A phenylalanine sits between a valine and a proline in one loop of the target, a DUF1493 family protein from an unclassified Duganella. Its large aromatic side chain is the kind that nonpolar groups can gather around. Every structure and binding outcome here is a computed prediction, and none has been measured in an assay.

Target sequence: MKNYIWNELENFVRKEVGVFPAKILKRDTSLEDDLDVTGDDSDIFMEKFFGHFQVNVGDFDIDRYFSGEGGGLLGMLTKAILLKNAGKPNKIPLTLGMLEKAIVLKIWDTKQIESGI

Starting binder, 69 residues: SEEPTEEEAREIRARIEELVLREYPGVEPEDLEGVSIRNLFRALSLEDRIEVHVRALRMVRERAERAAQ

Folding the sequences together gives this model.
Amino acid sequence: MKNYIWNELENFVRKEVGVFPAKILKRDTSLEDDLDVTGDDSDIFMEKFFGHFQVNVGDFDIDRYFSGEGGGLLGMLTKAILLKNAGKPNKIPLTLGMLEKAIVLKIWDTKQIESGI
Amino acid sequence: SEEPTEEEAREIRARIEELVLREYPGVEPEDLEGVSIRNLFRALSLEDRIEVHVRALRMVRERAERAAQ
Repeated sequence: MKNYIWNELENFVRKEVGVFPAKILKRDTSLEDDLDVTGDDSDIFMEKFFGHFQVNVGDFDIDRYFSGEGGGLLGMLTKAILLKNAGKPNKIPLTLGMLEKAIVLKIWDTKQIESGI
Repeated sequence: SEEPTEEEAREIRARIEELVLREYPGVEPEDLEGVSIRNLFRALSLEDRIEVHVRALRMVRERAERAAQ
């Protein structure tokens, strides 16, 4: 059961994010820090995630996990160089393991999803 | 300052793909279809990421300098 959910989640993430083929996805892989899901892309990704897996939005707060900074191509390149070595001081990483928990729970419950971080 | 034009963005992506194919010999050009430019760029070594970034900035700066003459 967990392997089925993980496999379906991984397939979804690879397709929706456009993940590089050689990139290995793990439960601790972060959407923003590792996969660069930011700005309007994060809104779109989360909407598709909740719809595809039929997960109730619950108390999900996008600003808890994602920076709201939009930017063009040059801004994205700059962030990918600068931020890879610095971490996100004011945001909680949203990991694939947390998405998997939400699928199992069928609702985004921040307290349960973030327990064990 | 100014964002790349559509043509400039295509050139930037083409360079990224070229470098990815050099760094990942088992990957074919067809495997890069559907991969976001962001994830292609992050697959590069730091040195190649810096090269692409510098090239992109130079490309946009040179266009802006010509427009200001």

Each step mutates the baseline, the best binder so far. The starting baseline has no reliable placement on the target.

Step 1 makes D31E and S36M, both in a binder loop. Predicted binding strength seems lower than for the baseline. One mutation lengthens an acidic side chain and the other replaces a small hydroxyl with a flexible nonpolar chain. Neither design docks convincingly, so contacts cannot explain the drop.

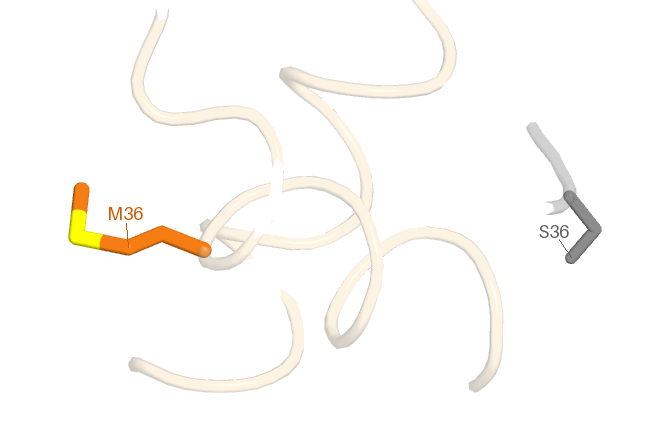
S36M, with the old binder laid onto the new pose and no target residue near enough to draw; close-ups show old side chains in gray, new ones in orange and target residues in blue. These views use one predicted model apiece and draw its polar contacts as dashes; only those that persist from model to model count as bonds in the text.

Step 2 combines G34E in the loop with A43W in helix 2. The computed outcome for engagement of the target is a loss. Both put much larger side chains at small positions, but with the placement still uncertain, crowding is only a guess.

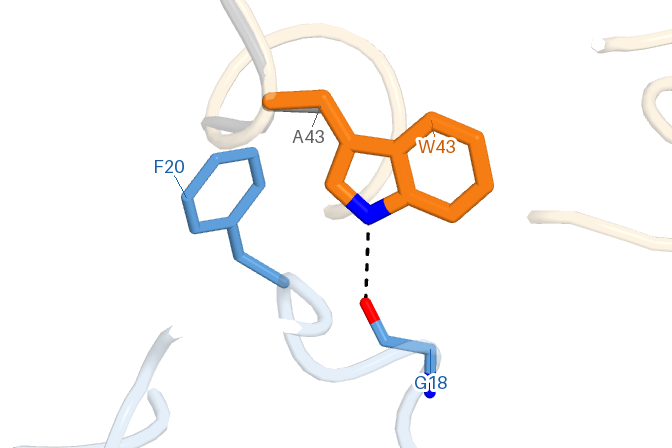
A43W with target G18 and F20, the old binder laid onto the new pose.

Step 3 introduces P4Q and Y24F in loops, and L40R and A43L in helix 2. Relative to the baseline, the set weakens the predicted association. It removes a rigid proline and a hydroxyl, adds a charge and enlarges an alanine. There are no dependable contacts to tell these effects apart.

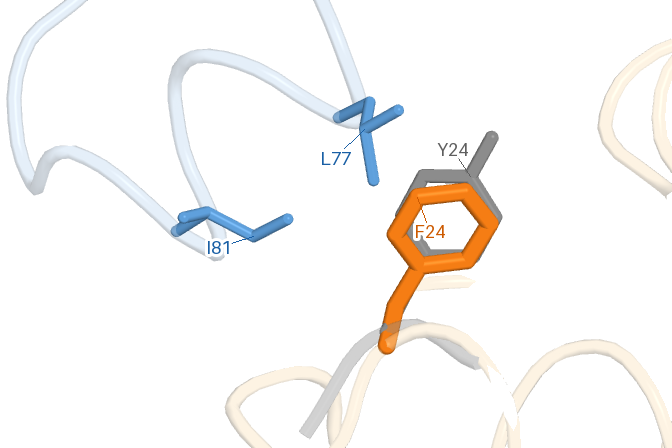
Y24F with target L77 and I81, the old binder laid onto the new pose.

Step 4 makes I50E and H53L in helix 3. Modelled binding seems about level with the baseline. One position gains a charge while the other turns nonpolar, and the binder remains without a settled orientation. The baseline stays.

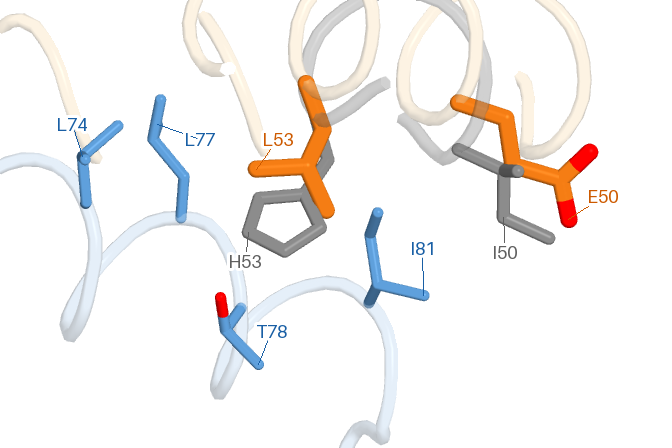
H53L and I50E with target L74, L77, T78 and I81.

Step 5 pairs the loop mutations Y24H and V35R. The expected effect on engagement is a loss. A smaller, more polar ring and a long cationic chain both reduce nonpolar character, though the docking is too uncertain to link this to any contact.

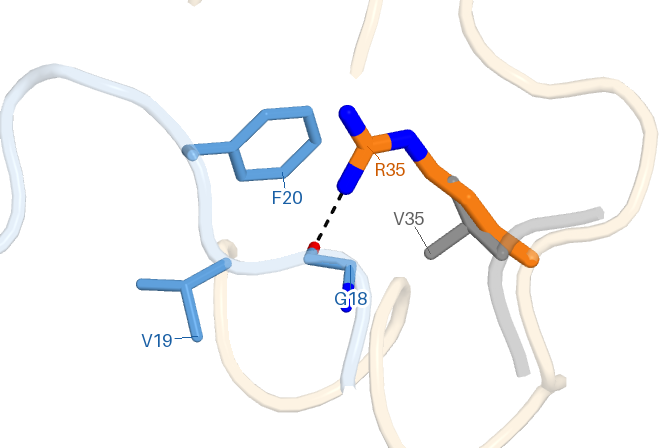
V35R with target G18, V19 and F20, the old binder laid onto the new pose.

Step 6 makes E3Q near the N-terminus and R38S in helix 2. Against the baseline, the pair greatly strengthens the predicted association, and a well-defined complex appears. Binder Q3 hydrogen-bonds to the backbone of target G71, L73 and L74 and rests against G72 and L74. Its amide can donate hydrogen bonds as well as accept them, whereas glutamate normally only accepts.

Binder S38 hydrogen-bonds to target D36 and lies against both D36 and M76. Arginine might seem the natural partner for an aspartate, but a short hydroxyl may fit this space more easily. The two mutations share the credit and enter the baseline together.

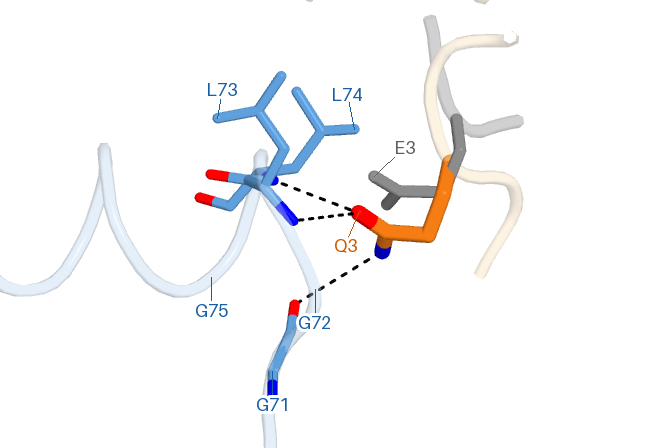
E3Q with target G71, G72, L73, L74 and G75.

Step 7 combines V27Y in the loop with I37M in helix 2. Predicted binding strength seems higher than for the baseline. Binder V27 only grazes target F20, while Y27 spreads across F20, P21 and A22. Binder M37 keeps the isoleucine's contact with target L73 and also reaches M76. A broad ring and a longer, unbranched chain plausibly cover more nonpolar surface, and both are carried forward.

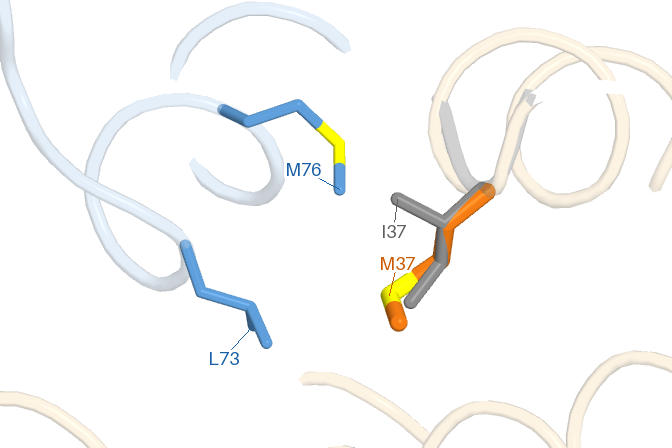
I37M with target L73 and M76.

Step 8 makes P4D near the N-terminus and L46F in helix 3. The modelled outcome for engagement is a large loss. Binder P4 sits against target L73 and L74, but aspartate finds no lasting contact. Next door, Q3 loses its hydrogen bonds to target G71 and L73 and its contact with G72. Position 46 only brushes target I81 with either side chain. This suggests that proline both covers the leucines and steadies Q3, although P4D is not tested alone.

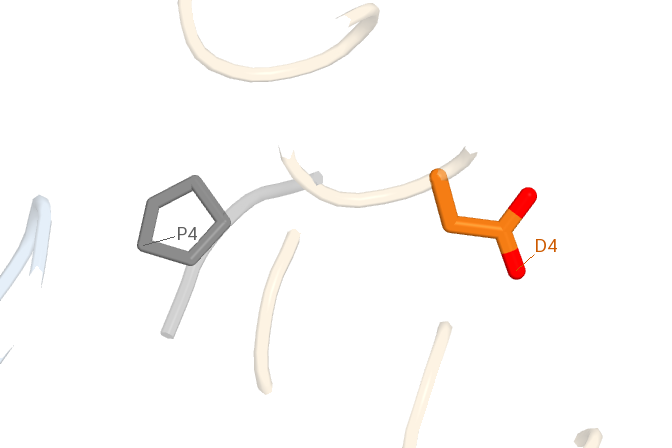
P4D, with the old binder laid onto the new pose and no target residue near enough to draw.

Step 9 brings Q3E at the N-terminal end, V20S in helix 1, A43L in helix 2 and L57M in helix 3. Compared with the baseline, the computed association is much weaker. Binder E3 still hydrogen-bonds to the backbone of target L73 and L74, but no longer to G71. Serine gives up the valine's contact with target F20, and methionine only skims target L74, where leucine packed. Position 43 stays against target F20. Several separate losses may be adding up.

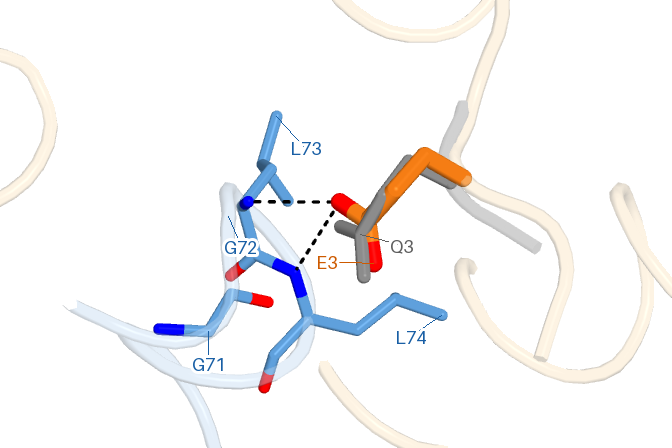
Q3E with target G71, G72, L73 and L74.

Step 10 makes Y24W in the loop, N39Q in helix 2, and I50V and H53I in helix 3. Binding is predicted to be stronger than for the baseline. Binder W24 keeps the tyrosine's contact with target F20 and extends to A22. Binder N39 hydrogen-bonds to the backbone of target G18 and touches V19. The longer Q39 instead bonds to the target's D34 backbone and to D36, and lies against L35, putting a neutral amide in an acidic patch.

Binder I53 gives up the histidine's hydrogen bond and packing with target T78, but retains L77 and I81, which suit an aliphatic chain. Position 50 loses a marginal touch on target I81. Elsewhere, binder R49 gains a hydrogen bond to that residue's backbone, while I12 and M37 lose their packing on target L73 and M76, respectively. All four mutations join the baseline, with their separate contributions unknown.

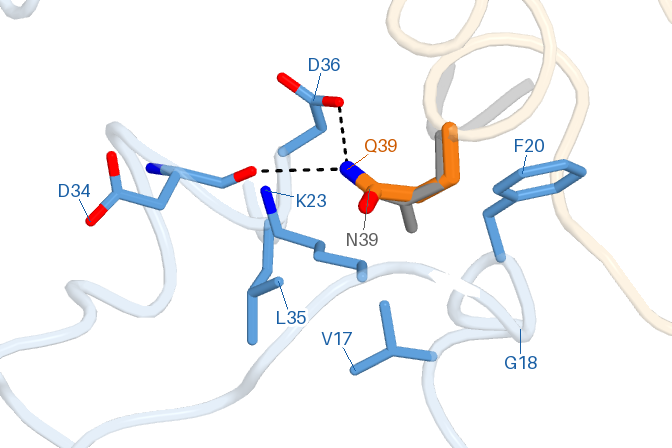
N39Q with target residues including G18, D34, L35 and D36.

Step 11 introduces I12T in helix 1, Y27F in the loop, R42K in helix 2 and L57R in helix 3. The predicted result for engagement is a steep loss. Like arginine, binder K42 forms a salt bridge with target D36 and a hydrogen bond to the D33 backbone, but it does not pack against A80 and L83. Binder R57 leaves target L74 for I81, and Q3 loses its hold on target G71, G72 and L73.

Binder T12 settles against target L73 and F27 adds target A22, evidently without making up the difference. Preserving a charge does not necessarily preserve the packing that comes with it.

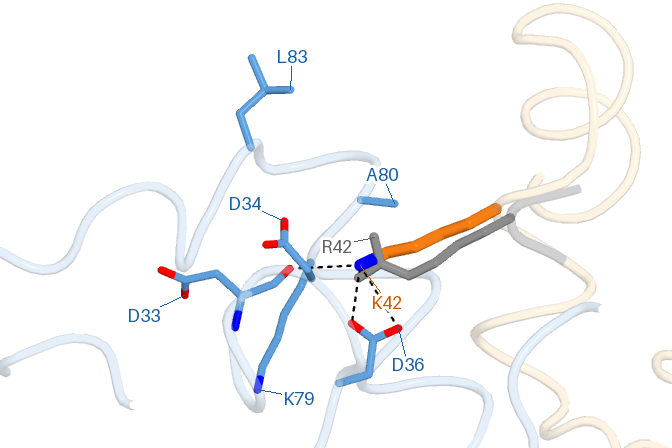
R42K with target D33, D34, D36, K79, A80 and L83.

Step 12 makes Q3N, W24R and Y27A in loops, and Q39E in helix 2. Relative to the baseline, the modelled association weakens sharply, and the binder no longer docks reliably. The mutations shorten the amide that reached the target's G71, L73 and L74 backbone, remove both rings from target F20, and add a negative charge at a position that faced target D34 and D36. Any of these could contribute.

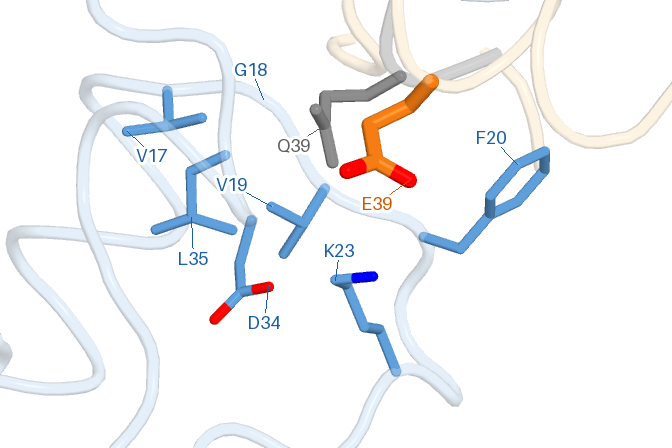
Q39E with target residues including G18, F20, K23, D34 and L35.

Step 13 pairs the loop mutations G34E and S36D. Expected binding strength falls far below the baseline. Binder G34 has only a glancing contact with target G18, while binder S36 makes a backbone-to-backbone hydrogen bond with it. Neither replacement keeps a stable contact, and the binder sits differently. Since that bond uses no side chain, the added charges or the loss of glycine's flexibility may act by reshaping or displacing the loop.

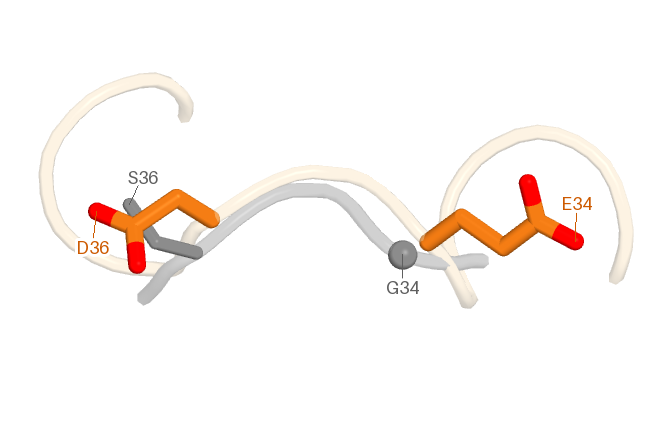
S36D and G34E, with the old binder laid onto the new pose and no target residue near enough to draw.

Step 14 makes Q39P and F41M in helix 2. The computed effect on engagement is a large loss, with no trustworthy placement left. Proline cannot reproduce the glutamine's hydrogen bonds to target D34 and D36, and it may distort the helix. Methionine is nonpolar but lacks the flat ring with which binder F41 covers target L77, A80 and I81.

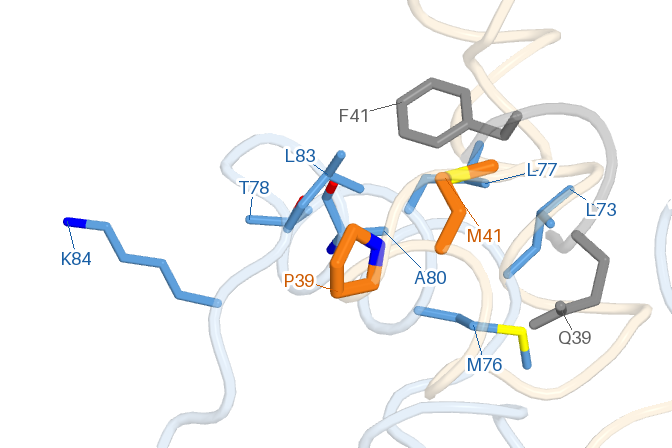
Q39P and F41M with target residues including M76, L77, A80 and L83, the variant laid onto the earlier design's pose.

Step 15 combines F41H and R42N in helix 2. Against the baseline, the predicted association weakens. Binder H41 retains target L77 but loses A80 and I81. Binder N42 hydrogen-bonds to target D36, giving up the salt bridge, the D33 backbone bond and the packing on A80 and L83.

Nearby, binder Q39 gains contacts with target G18, V19 and the L35 backbone, while V35 loses target G18 and V19, and S38 loses its bond to target D36. The smaller, polar replacements appear to leave part of the target's helix uncovered.

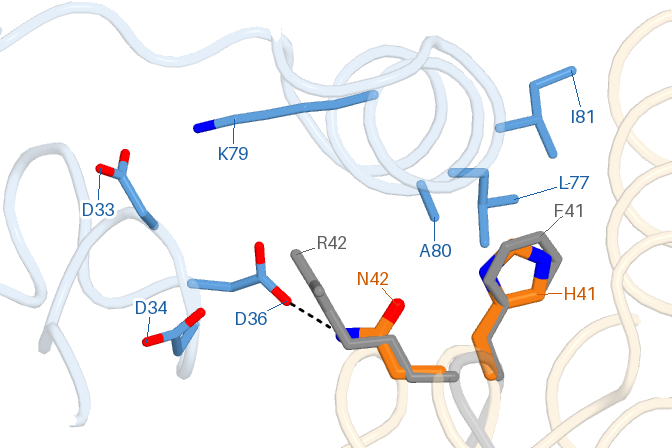
R42N and F41H with target residues including D33, D36, L77, A80 and I81.

Step 16 makes Q39L and F41D in helix 2. Modelled binding seems far weaker than for the baseline, and the docking becomes unreliable. Leucine offers no side-chain hydrogen bonds to target D34 and D36, while aspartate puts a charge where a ring met target L77, A80 and I81. Each probably mismatches its patch of the target.

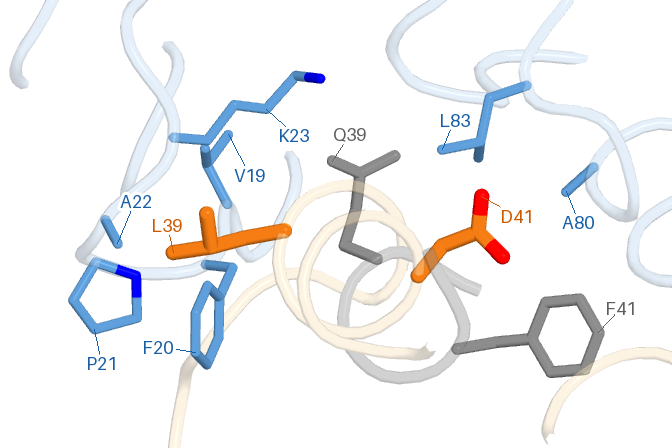
Q39L and F41D with target residues including V19, F20, A80 and L83, the variant laid onto the earlier design's pose.

The best design overall is the baseline from step 10, carrying E3Q, Y24W, V27Y, I37M, R38S, N39Q, I50V and H53I. It is predicted to bind far better than the start, through a confidently modelled interface.

Final binder: SEQPTEEEAREIRARIEELVLREWPGYEPEDLEGVSMSQLFRALSLEDRVEVIVRALRMVRERAERAAQ

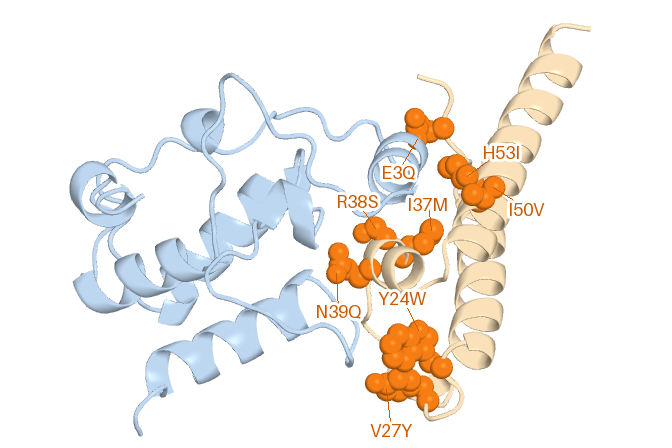
The whole final complex, with the target pale blue, the binder pale orange and side chains that differ from the start as orange spheres.

The predictions favor a binder that encloses target F20 in nonpolar groups, with aromatic rings at binder positions 24 and 27, supported by V20, V35, L40 and A43. Beside these, the binder's S36 backbone pairs with target G18. Along the target's helix from L73 to I81, they favor binder Q3 for backbone hydrogen bonds, P4 against the leucines, a nonpolar ring at 41, and aliphatic or methionine packing from M37, I53, L57 and V60. Binder R49 meets the far end at target I81 and L83.

At the target's acidic stretch from D33 to D36, the favored partners are a small hydroxyl at binder position 38, a neutral amide at 39, and an arginine at 42 that both pairs with the charge and packs on target A80 and L83. Since every mutation is made alongside others, these preferences remain inferences. The predictions argue against acidic residues at binder positions 3, 4, 34, 36, 39 and 41, against stripping the nonpolar cover from target F20 or L74, and against trading F41 or R42 for side chains that cover less of the target.